Reading the interface of a minibinder against a cellulose-binding family II protein

Target, a cellulose-binding family II protein or one domain of it: MPSLASSTALLALAASSFALTPSSPRSDLDGSVWASLSNTPSARSVGPQQRNRPFKRQSGWNPPSDLSGPLEEVWDHYEKGKFDNKNWGFDQIMANNGSLNICVRWDSTAKVTAAQRTKIASAYQAQYQKWFKWLYSYDGFPYSHVDVNVVAYAAKDASLVEGPTDGIEVYTTYKDPDGAPACAVECERSAHLDGDFGGCEGRHFDHSLWLTDGLEGGFGYDWGQQVGREYMMNNLDSETIHILPHEMGHTFGLDDFYDWQPTGQKKFIMLAGSSVEITDFDGWMYRNWWYELAKTRGYN

Starting binder, 76 residues: LEDMTNEELIELLQKYYEQLDAAEATGDNSYENRFKIFRIKIKIYKVLQQLRKNYRAAGIFNEEYEIINRLMLKYI

Folding the sequences together gives this model.
């Protein structure tokens, strides 16, 4: 019975993949599990300056005492070889002297106007600043501001990138192995960790914002982030584009928490579906990465 | 994927999970293999997304539908 064999196979996949996330019943599973949370105030998303922390430079590991236990649980949970990766977002910022250069992978049949590209760049920058505020003046982080610069678009056809393209490269001939548009590999930092961009005719890029038609979720790692093109475009003017900061956390080494959660932490953006805001717990996880990585790399 | 039956989609899903397991088992931490792993995960997500669309269109909200949604949670 084909349908019985299919049901058995699906149950087996679920058994090996079950998340340990203590999910409340969710009434909306159509790829917008956060949509109902976008209007929920976060009592714990006050930022570093709002928690009675001075704005002055801080050194050493000094999280709030109520977070130190669960922060230690998270740190001890990470893979031991995580620092073997030399392309975390921290490494990218340090290698590019306090900036990030971004390729927009326009994996879409839709056109994107110059005005829309300006909004994409502004929205992407704004979402990143929600993370970067946790680094400014923290533990020898050497930059008072991190600029996020869109330097290129990759599209299947140049006609999709409408209007003036001054200040960006447009790539139409590079593809990833699955045929999706990509920027020039000669300009990609991950292919040139020695810093030799001699084959790059344009500007190098550090990672990509990959915008894909029909995608309802997201992905993130050191290569950048992928989100739905429709989702991004429908939220260009929104205060929160919460899938995007979640995936940005992965670019800087933060984990997902669907298999386990630290003691007492129920609502934070890296726990998918639990918060639309980067909470203080997320911010201190982010700081923990900088604190340990910077010592290991000699960045501070 | 729209032209495939749910049975065909589940078989494809199993194939991609096998490819994912194989790629992860190599222990290769190169950027190339890490990106390959994420490309396989994207394919898995697209199959799950199509399955969810098909179940909704048929009005089927059973245990299998719940499993599909739980698997998709790993990609939000």
């Amino acid at each position: 019975m084909p349908s019985l064999a299919s049901s058995t196979a699906l149950l087996a996949l679920a058994a090996s993949s079950f998340a340990l996330t203590p999910s409340s019943p969710r009434s909306d599973l159509d790829g917008s599990v956060w949509a109902s949370l976008s209007n929920t105030p976060s009592a714990r998303s006050v930022g570093p300056q709002q928690r009675n922390r001075p704005f002055k430079r801080q050194s050493g590991w000094n999280p709030p005492s109520d977070l130190s236990g669960p922060l230690e649980e998270v740190w001890d949970h990470y893979e031991k070889g995580k620092f073997d990766n030399k392309n975390w977002g921290f490494d990218q910022i340090m290698a590019n002297n306090g900036s990030l250069n971004i390729c927009v992978r326009w994996d879409s049949t839709a056109k994107v106007t110059a005005a829309q590209r300006t909004k994409i760049a502004s929205a992407y920058q704004a979402q990143y600043q929600k993370w970067f505020k946790w680094l400014y003046s923290y533990d020898g982080f050497p930059y008072s501001h991190v600029d996020v610069n869109v330097v290129a678009y990759a599209a299947k056809d140049a006609s999709l990138v409408e209007g003036p393209t001054d200040g960006i490269e447009v790539y139409t001939t590079y593809k990833d192995p699955d045929g999706a548009p990509a920027c020039a590999v000669e300009c990609e930092r991950s292919a040139h960790l020695d810093g030799d961009f001699g084959g790059c005719e344009g500007r190098h890029f550090d990672h990509s914002l990959w915008l894909t038609d029909g995608l309802e979720g997201g992905f993130g790692y050191d290569w950048g982030q992928q989100v739905g093109r429709e989702y991004m475009m429908n939220n260009l003017d929104s205060e929160t584009i919460h899938i995007l900061p979640h995936e940005m956390g992965h670019t800087f080494g933060l984990d997902d928490f669907y298999d386990w959660q630290p003691t007492g932490q129920k609502k934070f953006i890296m726990l998918a579906g639990s918060s639309v805001e980067i909470t203080d717990f997320d911010g201190w996880m982010y700081r923990n990465w900088w604190y340990e990585l910077a010592k290991t790399r000699g960045y501070n | 994927l729209e032209d495939m039956t749910n049975e065909e989609l589940i078989e494809l899903l199993q194939k991609y999970y096998e490819q994912l397991d194989a790629a992860e088992a190599t222990g290769d931490n190169s950027y190339e293999n890490r990106f390959k792993i994420f490309r396989i995960k994207i394919k898995i997500y697209k199959v799950l997304q199509q399955l969810r669309k098909n179940y909704r269109a048929a009005g089927i909200f059973n245990e299998e539908y719940e499993i599909i949604n739980r698997l998709m949670l790993k990609y939000i």

The target's site includes a helix carrying L10 and L13, an aromatic patch of W210, F219, Y221 and W223 beside Q226, and loops bearing acidic D30, D178, E216 and D222. The binder meets it with three helices. All structures and binding changes here come from computation, not measurement.

Mutations are always in the binder. Each variant is built on and compared with the baseline, the best design so far.

Q: In helix 2, I42 rests against target W210, F219 and Q226, while terminal I76 touches target W34 and hydrogen-bonds through its backbone to H246. Does I42R with I76Q weaken or strengthen predicted binding?

A: It weakens it greatly, and no reliable complex emerges. A long, charged arginine may fit poorly against the aromatic patch, though either mutation could be responsible. The baseline stays.

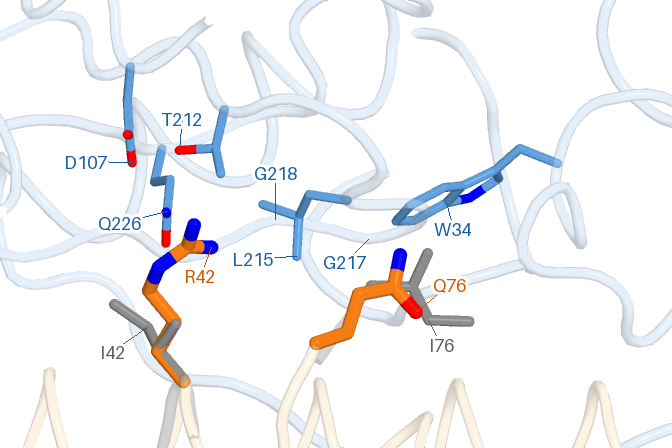
I42R and I76Q, laid onto the earlier pose near target W34, G218 and Q226, with old side chains gray, new ones orange and target residues blue. Here and below, any dashes link polar atoms that lie close in one sampled model; the text counts only contacts that most of the models share.

Q: Binder R39 touches target P177 and forms a salt bridge with D178. In helix 3, Y75 lies against target F219 and shares a backbone hydrogen bond with G218. Is R39M with Y75R predicted to hold the target more firmly?

A: No, far less firmly, and the variant is dropped. Its placement is uncertain, but losing both a charge pair and an aromatic contact is a plausible cause.

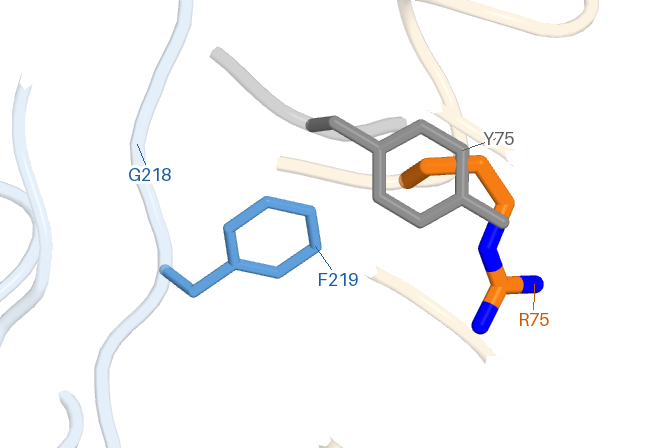
Y75R, laid onto the earlier pose beside target G218 and F219.

Q: Binder K41, in helix 2, grazes target F219, and N69, in helix 3, touches target L29. What does K41D with N69D do to predicted affinity?

A: It lowers it sharply, leaving no dependable pose. Added negative charge may be repelled by the site's acidic loops. Neither mutation is kept.

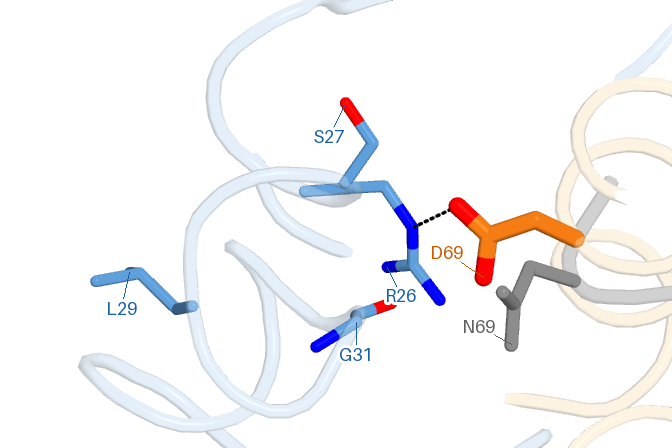
N69D near target R26, L29 and G31.

Q: Binder I42 contacts target W210, F219 and Q226, and binder N69 contacts target L29. Is I42V with N69K a predicted gain, loss or neutral change?

A: Neutral, so the baseline stands. The smaller V42 retains only target F219, while K69 makes a salt bridge with target D30. Each change may be harmless, or the new bridge may offset the reduced packing.

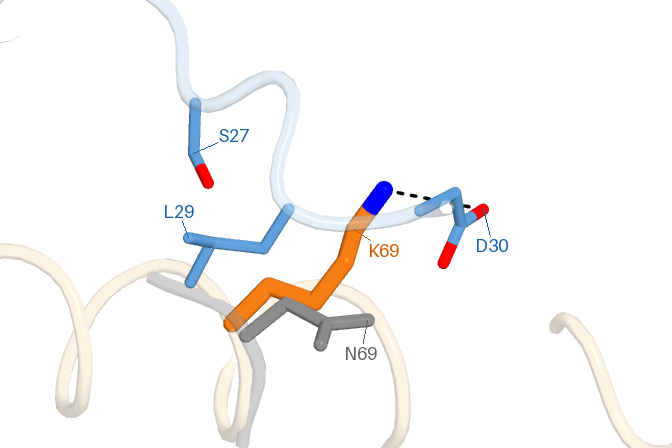
N69K beside target S27, L29 and D30.

Q: In helix 2, F35 sits against target W210 and W223, and F38 against target Y221 and W223. Does F35I with F38I weaken or strengthen the modelled association?

A: It does neither and is set aside. I35 touches target Y221, and I38 keeps its predecessor's partners, although binder R34 loses its salt bridge to target D222. Branched hydrocarbon side chains apparently cover this patch about as well as rings.

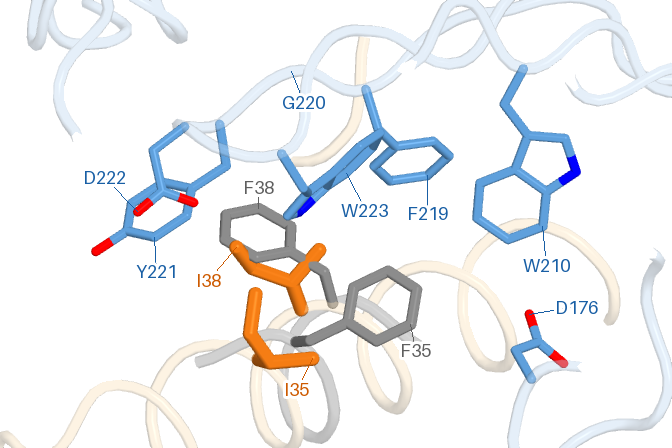
F35I and F38I among target W210, Y221 and W223.

Q: Binder K43 pairs with target D178, and L71, in helix 3, nestles against target L13 and A14. Is K43E with L71M expected to bind more firmly?

A: No, much less firmly, with no credible docking. Glutamate facing target D178 would turn attraction into repulsion, though methionine may contribute too. The baseline is unchanged.

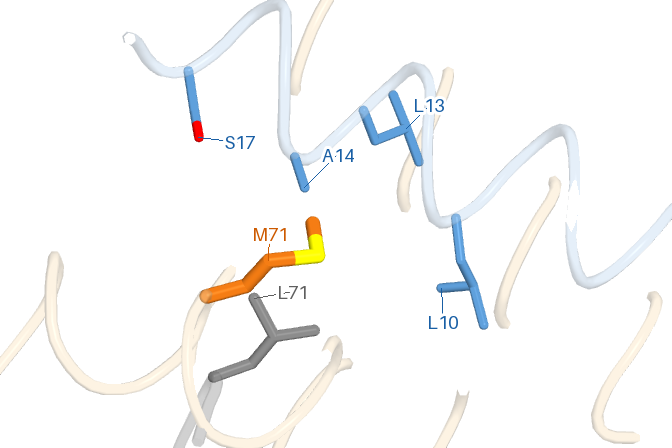
L71M near target L10, L13 and A14.

Q: Binder L13, in helix 1, touches the target's own L13, and binder I76 contacts target W34 and H246. What does L13A with I76Q do to computed affinity?

A: It raises it, and both mutations enter the baseline. A13 only brushes target L13, and Q76 lightly meets target W34, G217 to F219 and D256. These faint contacts do not explain the gain. Since I76Q is acceptable here, I42R becomes the likelier problem in their earlier pairing.

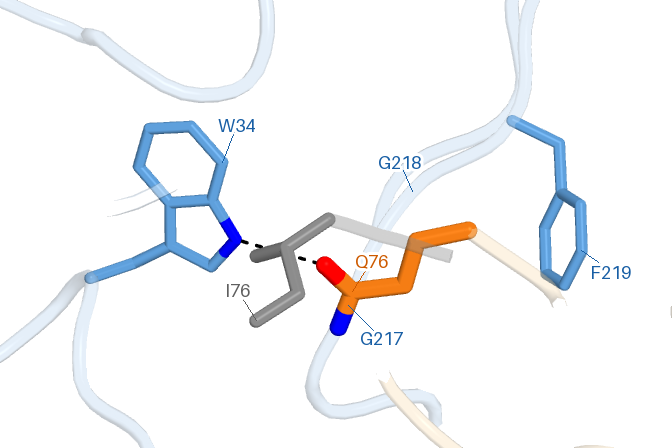
I76Q near target W34, G218 and F219, with the old binder laid onto the new pose.

Q: Binder F38 lies against target Y221 and W223, and R52, further along helix 2, forms a salt bridge with target E216. Is F38Y with R52P a gain, loss or neutral change in predicted binding?

A: A large loss, without a trustworthy pose, so it is discarded. Proline removes the charge and tends to break helices, making it the likelier cause, though tyrosine is not tested separately.

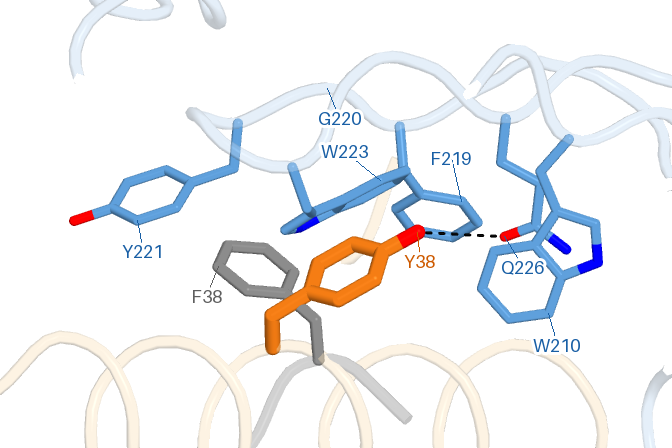
F38Y among target W210, Y221, W223 and Q226.

Q: Binder F38 touches target Y221 and W223, and one turn away I42 touches target W210, F219 and Q226. Does F38H with I42V weaken or strengthen predicted binding?

A: It strengthens it, and this becomes the baseline. H38 contacts target F219 and W223 and hydrogen-bonds to Q226, while V42 keeps F219. Histidine offers a ring and a polar group together, and valine may leave it room, but the credit belongs to the pair.

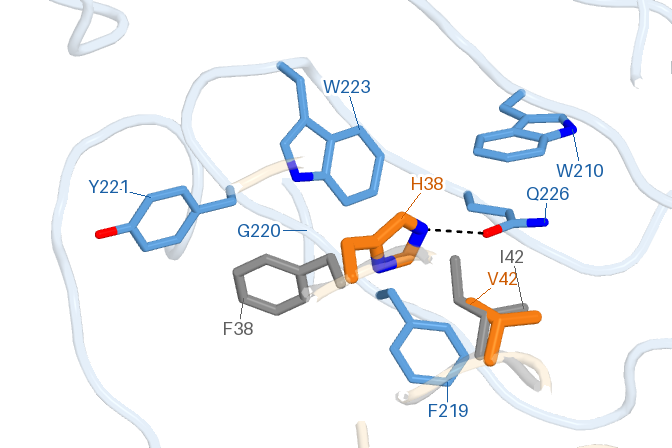
F38H and I42V beside target F219, W223 and Q226.

Q: Binder V42 rests on target F219, and R70, in helix 3, touches target S23. Is the target predicted to be held more firmly after V42E with R70H?

A: No, about as firmly, and neither is adopted. E42 keeps target F219 and hydrogen-bonds to Q226, while H70 has no lasting partner. Position 42 thus seems to accept a charged side chain, perhaps when it can make a hydrogen bond.

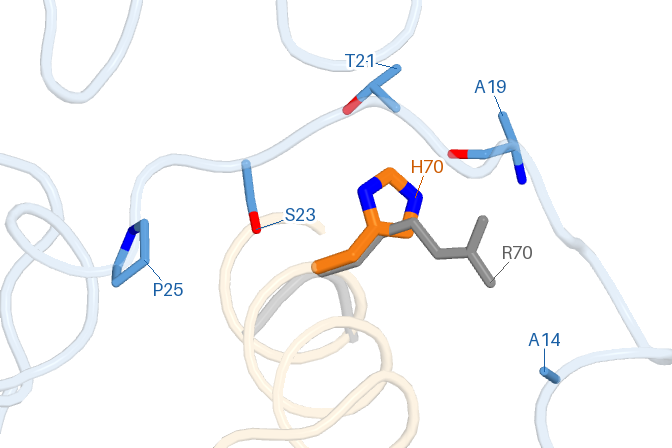
R70H near target T21, S23 and P25.

Q: Binder R52 bridges to target E216 and hydrogen-bonds to the backbone of G31, while F61, in a binder loop, has no regular target contact. What does R52T with F61V do to expected affinity?

A: It lowers it greatly, so the baseline stays. T52 only skims target G31, V61 remains off the target, and binder Q49 loses its bonds to the target backbone at G214 and E216. Threonine probably lacks the reach and charge needed here, though F61V could also disturb the binder's fold.

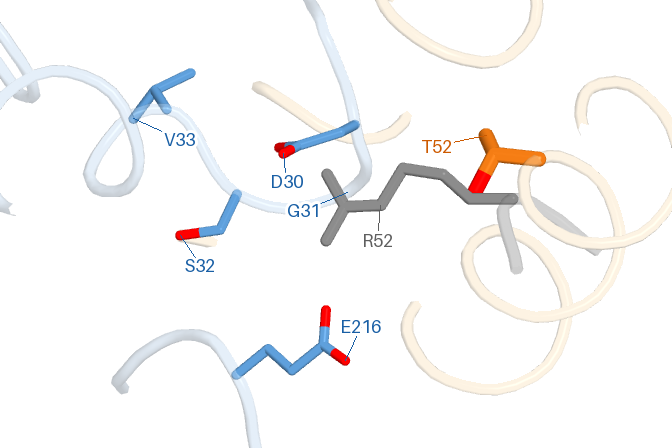
R52T near target D30, G31 and E216.

Q: Binder R39 touches target P177 and pairs with D178, and Q49, also in helix 2, bonds to the target backbone at G214 and E216. Is R39N with Q49N a modelled gain, loss or neutral change?

A: A heavy loss, with no convincing placement, and both are rejected. Asparagine may be too short to reach these target loops from either position.

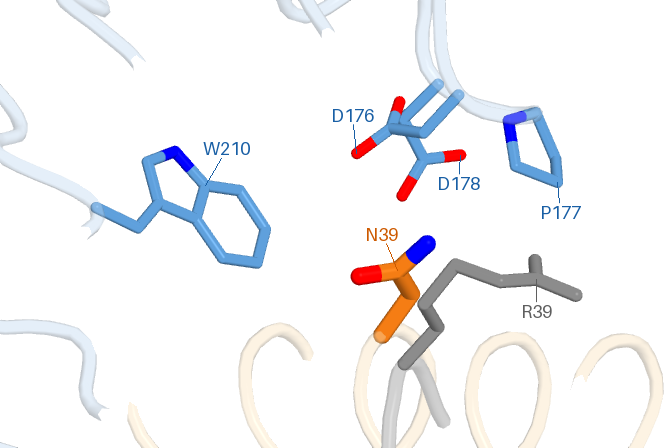
R39N beside target D176, P177 and D178.

Q: In helix 1, Y17 leans on target L13 and S17, while I37, in helix 2, makes no consistent target contact. Does Y17K with I37K weaken or strengthen the computed association?

A: It strengthens it, and both join the baseline. K17 still touches target L13 and adds a hydrogen bond to the backbone of A14. K37 stays clear of the target. The new bond or the extra positive charge near an acidic site may help, but the effects are not separated.

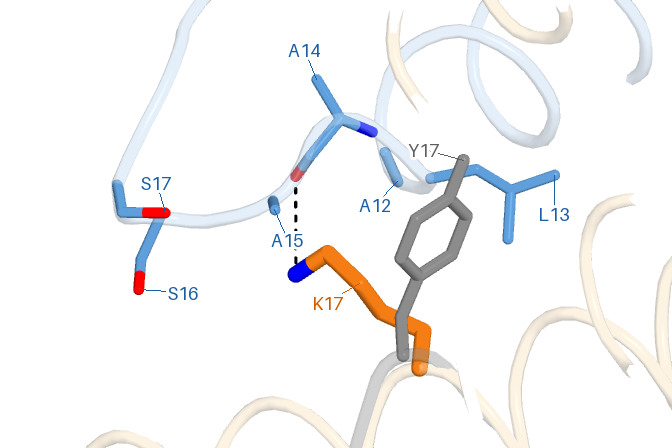
Y17K near target L13, A14 and S17.

Q: Binder A13 touches target L13. In helix 2, R34 contacts target Y221, hydrogen-bonds to N85 and pairs with D222. Is A13L with R34I predicted to bind more firmly?

A: No, about equally, and it is not kept. The restored leucine touches target L13, and I34 retains only target Y221. The binder shifts, and its K17 and Y31 find new hydrogen bonds, which may compensate for those lost.

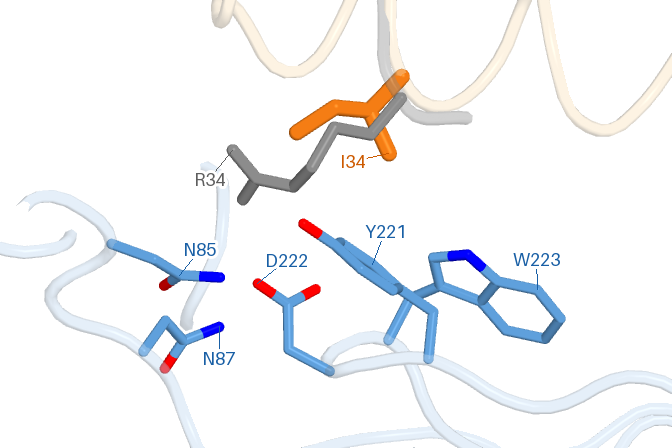
R34I beside target N85, Y221 and D222.

Q: Binder R39 contacts target P177 and bridges to D178, and L73, in helix 3, touches target V33 and Y258. What does R39L with L73V do to predicted affinity?

A: It leaves it about the same, and the baseline holds. L39 lies against target P177 and W210, and V73 keeps Y258. Packing seems able to replace this salt bridge, so its loss alone may not explain the R39M and R39N variants.

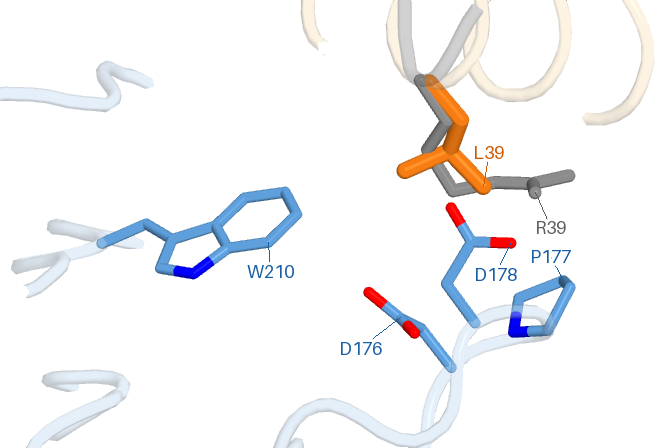
R39L near target P177, D178 and W210.

Q: Binder F35 covers target W210 and W223, and E66, in helix 3, pairs with target R26. Is F35S with E66D a predicted gain, loss or neutral change?

A: Neutral, and neither is carried forward. S35 loses touch with the target, and D66 just reaches target R26 and L29. Both original contacts appear dispensable, perhaps because the remaining interface holds the binder in place.

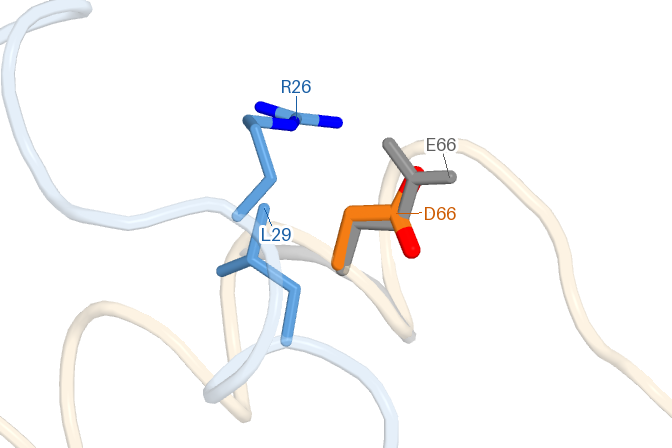
E66D beside target R26 and L29.

The best design carries L13A, Y17K, I37K, F38H, I42V and I76Q. It has a confidently modelled interface and is predicted to bind far better than the start.

Final binder: LEDMTNEELIELAQKYKEQLDAAEATGDNSYENRFKKHRIKVKIYKVLQQLRKNYRAAGIFNEEYEIINRLMLKYQ

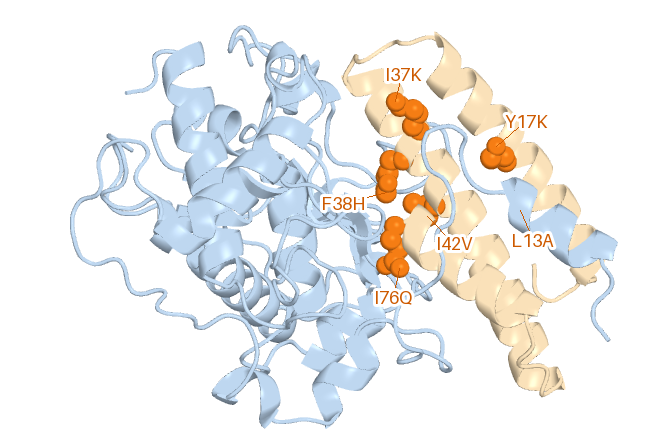
The whole final complex, with the target pale blue, the binder pale orange and side chains that differ from the start as orange spheres.

The predictions favor a binder whose helix 2 covers the target's aromatic patch and reaches its acidic loops. They favor histidine at 38, bonding to target Q226, alongside compact valine at 42 against F219. Long polar side chains suit binder positions 43, 49 and 52: lysine for target D178, glutamine for the backbone at G214 and E216, and arginine for E216. Binder I10, I67, I68 and L71 supply nonpolar packing against the target helix, with K17 bonding to target A14, though only some of these positions are tested. Binder positions 34, 35, 39 and 66 appear more flexible.

Because mutations come in pairs, the cautions are inferences. The predictions disfavor acidic residues at binder positions 41, 43 and 69, arginine at 42 or 75, proline within helix 2, and shorter side chains at 49 and 52.